# Side-chain swaps in a minibinder against a STAS/SEC14 domain protein

The binder covers a surface of helices and adjoining loops on a STAS/SEC14 domain-containing protein from Bacteroidota, where aromatic side chains lie among charged and polar ones. All structures and binding outcomes here come from computation, and none has been measured.

Target sequence: MKKKQTVYDKVNKLVVTELSGELDINDIEEWHQSLRTVLDTLEPATNFKILVNLFGFTALNFDAHKKFRTIIPELLAAYGWYVGYLRMFPEASVFIRSSANIRCIAAAHVHQDETKIRNYADNYSMRNESFFTDAAKAREWIESIPIPEATFLKN

Starting design, a 90-residue minibinder: SSLNKLDPSKLTIDQLFDVEGFVRMKALKLLERKKASGELPGLTEEEAKAIAAEAVKRTMEKMPPGKPYSYDEIGELAAQVVEEVLKERQ

This is the structural model for those sequences.
Amino acid sequence: MKKKQTVYDKVNKLVVTELSGELDINDIEEWHQSLRTVLDTLEPATNFKILVNLFGFTALNFDAHKKFRTIIPELLAAYGWYVGYLRMFPEASVFIRSSANIRCIAAAHVHQDETKIRNYADNYSMRNESFFTDAAKAREWIESIPIPEATFLKN
Amino acid sequence: SSLNKLDPSKLTIDQLFDVEGFVRMKALKLLERKKASGELPGLTEEEAKAIAAEAVKRTMEKMPPGKPYSYDEIGELAAQVVEEVLKERQ
């Protein structure tokens, strides 16, 4: 079953994005647009967290994978967040910009492949970044990360 | 039955790119460490990317088909390959 959707939990300041099924480049572009649409709705000075749920996702071909793999890294960098695996992909381009002072402060990643998740957790985890095979555990973890207040951020 | 091991002859698209990305990251981290220590004082970012790309190519070519590999083993091979590439570029 295909999933290509993003929602914002305003109470928890949590963006939840889902990509699942065997997807082609058009499906991935639709998913990319769902992310941009939700992120564009965030109020100025918002600090947000993200849950990237890729459980059951498979790119249909190499072109779809290449389109997919830079989306999260590049989008989050625009909100001040570097994923730990950013430099895996030579084509990734990163520019930190946020004119509205909107910032990502934590990320949880979900994928079905235990070998992938262990490798990412061991080698690429950043502060406030974690990798899971279980979406419920990922949600519990990301919800536990405190949101700093904009006027009292630790300098 | 080797959990957490990868058989090069049976990789999915995702797994193939994870292995290549891992090798690239390993190579770049090693080169950055060598530059910081003064071992490679003139290394540019463009040179580091080129060396990492060659290391990915050679590392993938050196894994025998039909045998599973852990990421630790792949990392050791990648480090050896980086050293070989650096020696050739002197």

The binder's first helix provides most of the starting interface, running from target F62 and H65 past K116 and Y120 to R87, M88 and Y124. Its N-terminal loop and third helix reach target T115, R118 and N119. Each step is made on the best design so far and compared with it, and its swaps are dropped unless stated otherwise.

## Step 1: D14E, G21A and Y71N

Together, D14E, G21A and Y71N are predicted to impair binding severely. Originally, binder D14 forms a salt bridge with target K116, G21 grazes target M88 and Y124, and Y71 rests against target T115 and N119. The variant cannot be placed reliably, and no single swap can be blamed.

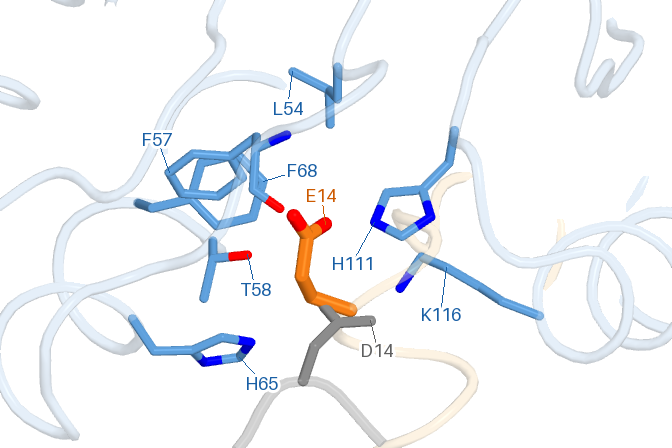
D14E near target H65, H111 and K116, overlaid on the earlier pose, with the old side chain gray, the new one orange and target residues blue. Dashes in these pictures mark polar contacts in a single prediction; the discussion ignores those that don't recur across predictions.

## Step 2: R24Y

With R24Y, predicted affinity is much lower. Binder R24, in the first helix, donates a hydrogen bond to the backbone of target R87 and lies against M88 and P90. The variant's position is uncertain, but a rigid ring probably cannot reproduce arginine's flexible reach to the backbone.

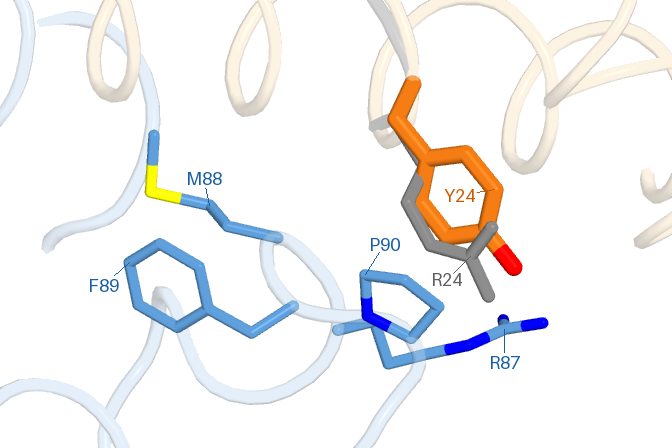
R24Y beside target R87, M88 and P90, overlaid on the earlier pose.

## Step 3: L6R, Q15Y and F17Y

Combining L6R, Q15Y and F17Y is expected to reduce affinity sharply. The swaps alter binder L6's contact with target T115, Q15's hydrogen bond to target D113 and F17's fit against target F62, H65 and R69. No dependable complex emerges to separate their effects.

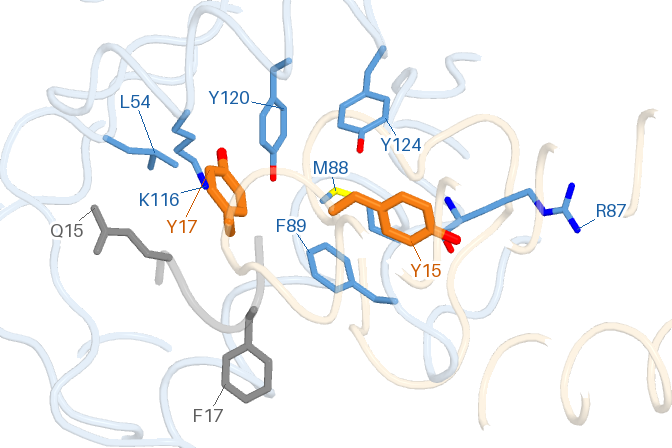
F17Y and Q15Y with target M88, K116 and Y120, overlaid on the earlier pose.

## Step 4: N4S, G21D and M25I

Predicted affinity is far lower with N4S, G21D and M25I. Beforehand, binder N4 touches target R118, while G21 and M25 face target M88 and Y124. A charge and a branched side chain may suit that partly nonpolar patch poorly, though the new contacts are unresolved.

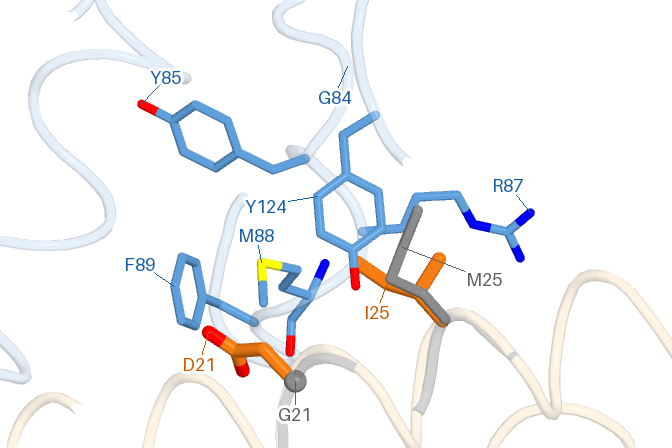
M25I and G21D near target R87, M88 and Y124, overlaid on the earlier pose.

## Step 5: F17Y

On its own, F17Y is predicted to impair binding. It adds a hydroxyl to the binder ring that meets target F62, H65 and R69. Without a trustworthy pose, the contacts do not explain the loss.

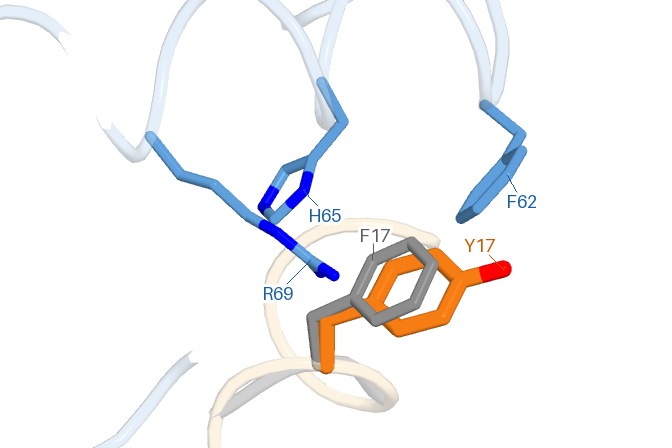
F17Y with target F62, H65 and R69.

## Step 6: Y71F

Y71F is expected to reduce affinity greatly, and leaves the binder's placement in doubt. This third-helix ring lies against the polar target residues T115 and N119. Only the hydroxyl is removed, which suggests that it matters, although the starting model shows no hydrogen bond from it to the target.

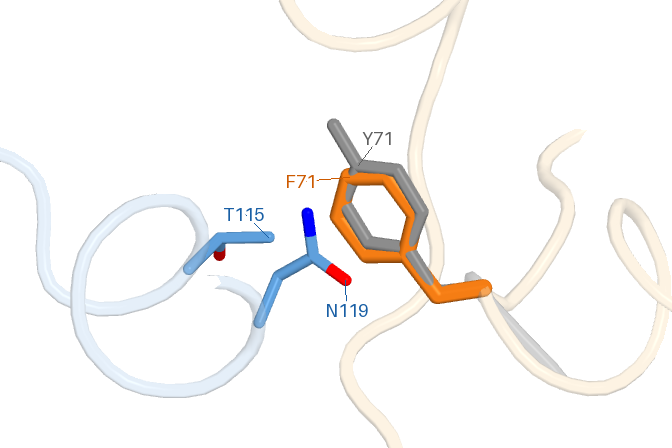
Y71F beside target T115 and N119, overlaid on the earlier pose.

## Step 7: F17L, L28W and Y71F

For F17L, L28W and Y71F together, predicted affinity is much lower. The binder loses its ring beside target F62 and H65 and gains bulk where L28 touches target R87. No reliable pose results, and since Y71F is costly alone, the other swaps cannot be judged.

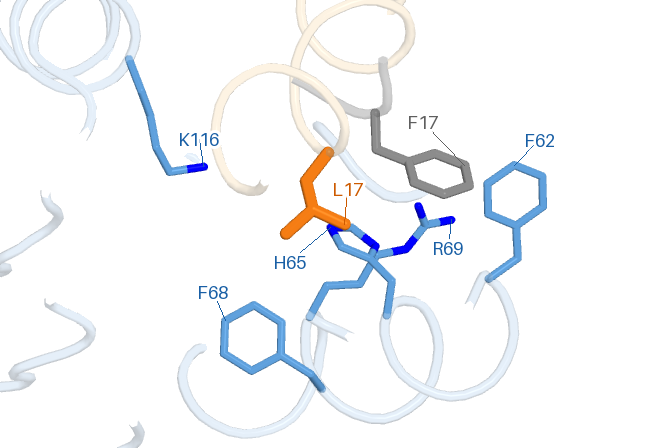
F17L near target F62, H65 and R69, overlaid on the earlier pose.

## Step 8: Q15K

Q15K is predicted to impair binding markedly. Binder Q15 hydrogen-bonds to target D113, and lysine could in principle pair with that acid, yet no convincing complex forms. The neutral amide may fit better, perhaps because target K116 is also nearby.

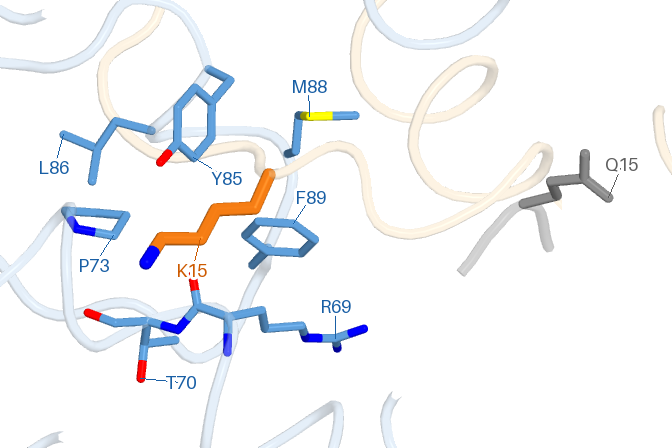
Q15K with target R69, M88 and F89, overlaid on the earlier pose.

## Step 9: Q15M, L28M and Y71R

The set Q15M, L28M and Y71R is expected to reduce affinity substantially. It removes the binder amide that bonds to target D113 and the ring against target T115 and N119, and alters the contact with target R87. The new arrangement is uncertain, so any of these could contribute.

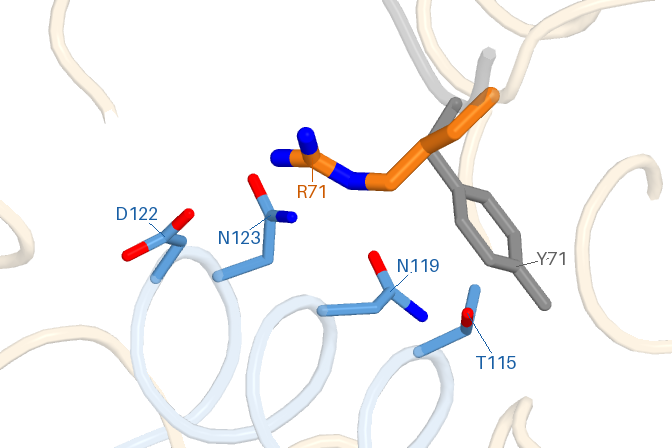
Y71R near target T115, N119 and N123, overlaid on the earlier pose.

## Step 10: G21Y

Predicted affinity is far lower after G21Y. Binder G21 only brushes target M88 and Y124, which might suggest room to fill. The variant has no well-defined pose, however, and a likelier reading is that glycine lets the helix approach closely.

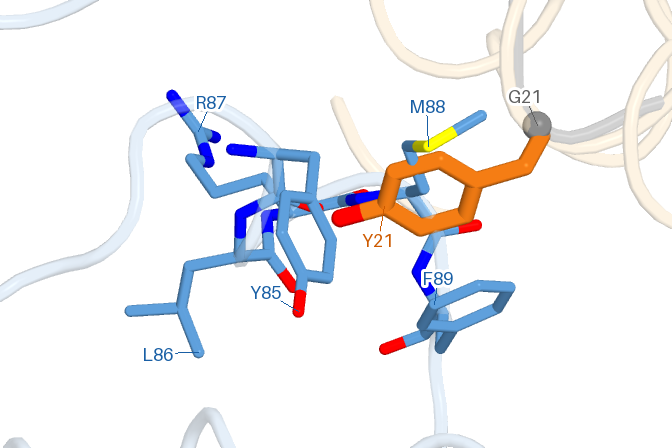
G21Y beside target R87, M88 and F89, overlaid on the earlier pose.

## Step 11: F17Y, F22H and M25A

Together, F17Y, F22H and M25A are predicted to improve binding greatly, and all three are carried forward. Binder F22 made only glancing contact with the target, whereas H22 sits against target Y124 and hydrogen-bonds to it. A25 keeps methionine's contacts with target R87, M88 and Y124. Y17 stays against target F62 and H65 but leaves R69.

Nearby, binder R24 moves its backbone hydrogen bond from target R87 to M88 and loses its packing against M88. Binder K26 gains a hydrogen bond to target N123 as K29 loses one to that residue's backbone.

A polar ring at 22 and less bulk at 25 plausibly seat the helix better, but neither is tested alone. F17Y was unfavorable by itself, so it either depends on its partners or is outweighed by them.

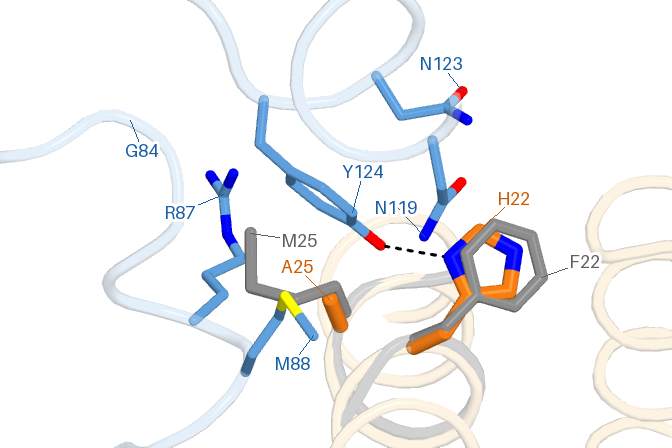
M25A and F22H with target R87, M88, N123 and Y124.

## Step 12: D14Q, Q15R and K26N

D14Q, Q15R and K26N are expected to reduce affinity steeply. They remove the binder charge that pairs with target K116 and replace the hydrogen-bond partners of target D113 and N123. With the complex unresolved, disruption of these polar links is a plausible but unconfirmed cause.

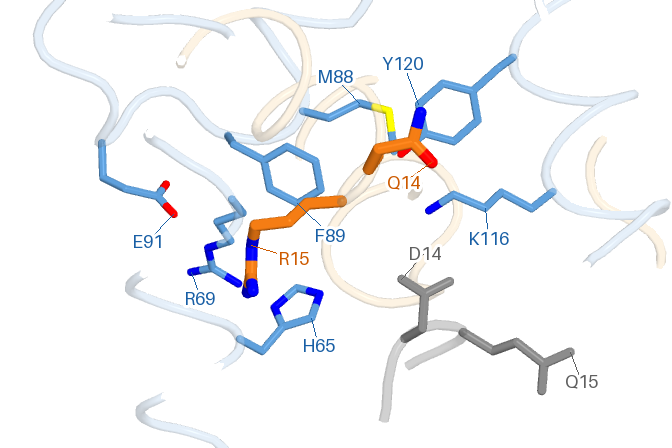
D14Q and Q15R near target H65, K116 and Y120, overlaid on the earlier pose.

## Step 13: I13T, G21K and Y71D

With I13T, G21K and Y71D, predicted affinity is much lower. Binder I13 had leaned on target N61 and H65, G21 had skimmed M88 and F89, and Y71 had covered T115 and N119. All become more polar, and the binder cannot be positioned with confidence. The swaps at 21 and 71 both affect positions already seen to be sensitive.

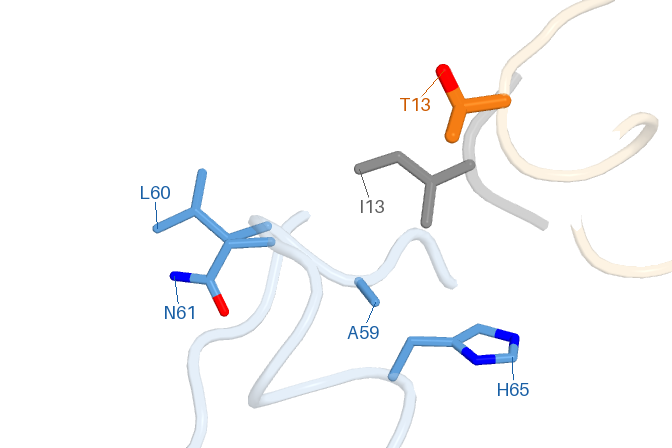
I13T near target N61 and H65, overlaid on the earlier pose.

## Step 14: E32D

Predicted affinity is higher with E32D, which joins the best design so far. Both acids at this first-helix position form a salt bridge with target R87, while binder L6 loses contact with target T115. Aspartate may hold the bridge with less flexibility, but the contacts alone do not account for the gain.

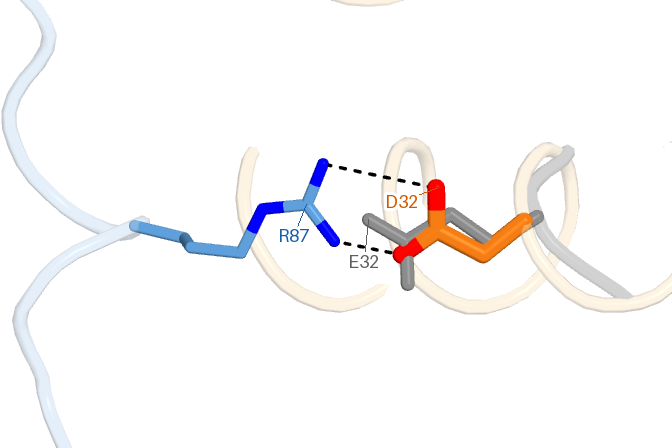
E32D with target R87.

## Step 15: R24Y

In this background, R24Y is predicted to impair binding heavily. Binder R24 is by now modelled bonding to the backbone of target R87 again. Tyrosine keeps the contact with target P90 but loses that bond, the pose shifts, and binder L3 loses its backbone hydrogen bond to target T115. As in step 2, arginine appears to anchor the helix.

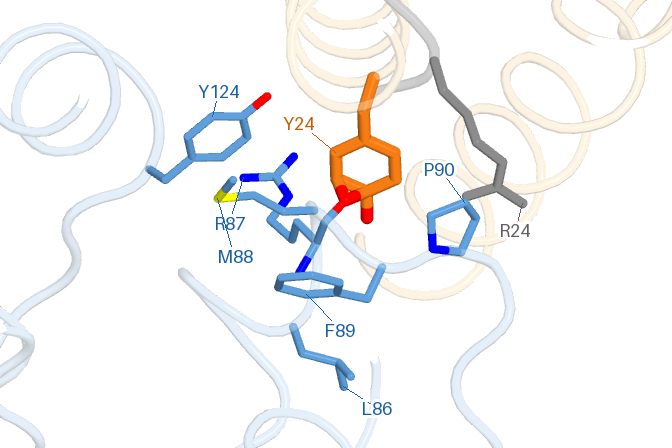
R24Y with target R87, M88 and P90.

## Step 16: N4G

N4G is expected to reduce affinity considerably. In the N-terminal loop, binder N4 lies along target R118 and hydrogen-bonds to it. Glycine removes that side chain and may loosen the loop, which could explain why no clear pose is found.

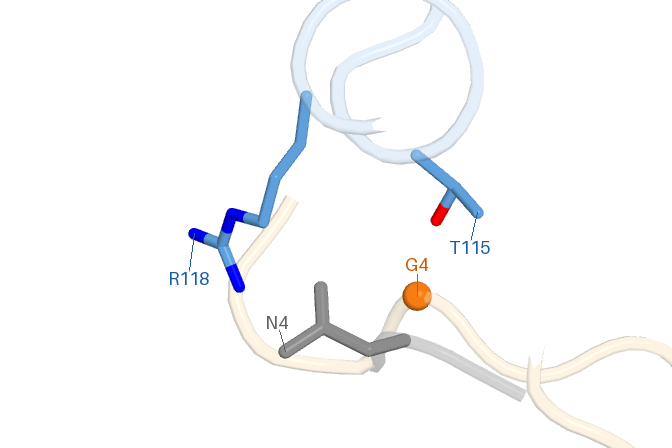
N4G near target T115 and R118, overlaid on the earlier pose.

## Step 17: N4E, H22F and Y71W

Predicted affinity is far lower for N4E, H22F and Y71W. The binder loses the amide that bonds to target R118 and the imidazole that bonds to target Y124, and presents a larger ring to target T115 and N119. The resulting model is too uncertain to apportion the loss.

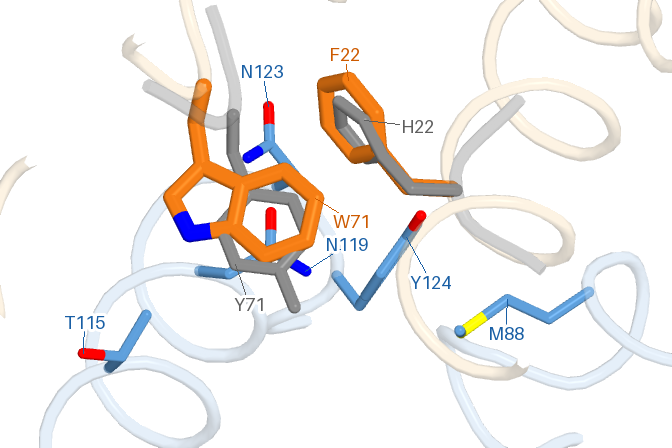
H22F and Y71W with target T115, N119, N123 and Y124.

## The design with F17Y, F22H, M25A and E32D

The best design overall comes from step 14. Its interface is modelled with confidence, and its predicted affinity is much higher than that of the starting design.

Final sequence: SSLNKLDPSKLTIDQLYDVEGHVRAKALKLLDRKKASGELPGLTEEEAKAIAAEAVKRTMEKMPPGKPYSYDEIGELAAQVVEEVLKERQ

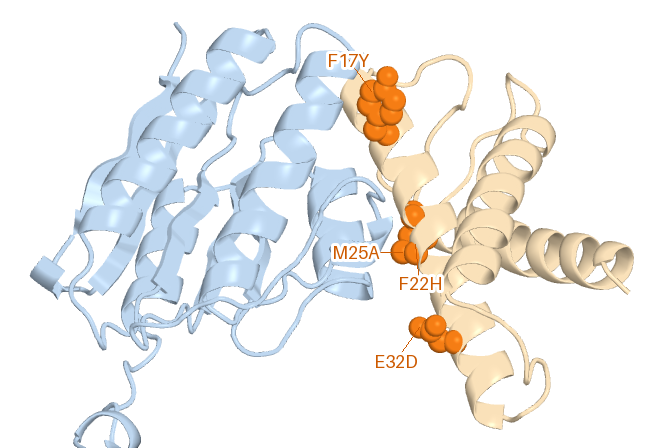
The final complex, with the target pale blue, the binder pale orange and side chains that differ from the start as orange spheres.

## What the target wants from a binder

The predictions favor a helix with well-placed polar side chains. Single swaps support arginine at binder 24 for the backbone of target R87, glutamine at 15 for target D113, and aspartate over glutamate at 32 for the R87 side chain. Outside that helix, they support asparagine at 4 for target R118 and tyrosine at 71 against target T115 and N119.

Facing target M88 and Y124, the favored pattern is glycine at 21, histidine at 22 and alanine at 25. The last two are supported only as a set with tyrosine at 17, which meets target F62 and H65. The model also retains binder D14 and D18 against target K116, K26 bonded to target N123 and L28 against target R87, though none is tested alone.

The predictions argue against bulk at 21, tyrosine at 24, lysine at 15, glycine at 4, removing the hydroxyl at 71, and making F17Y by itself in the starting design.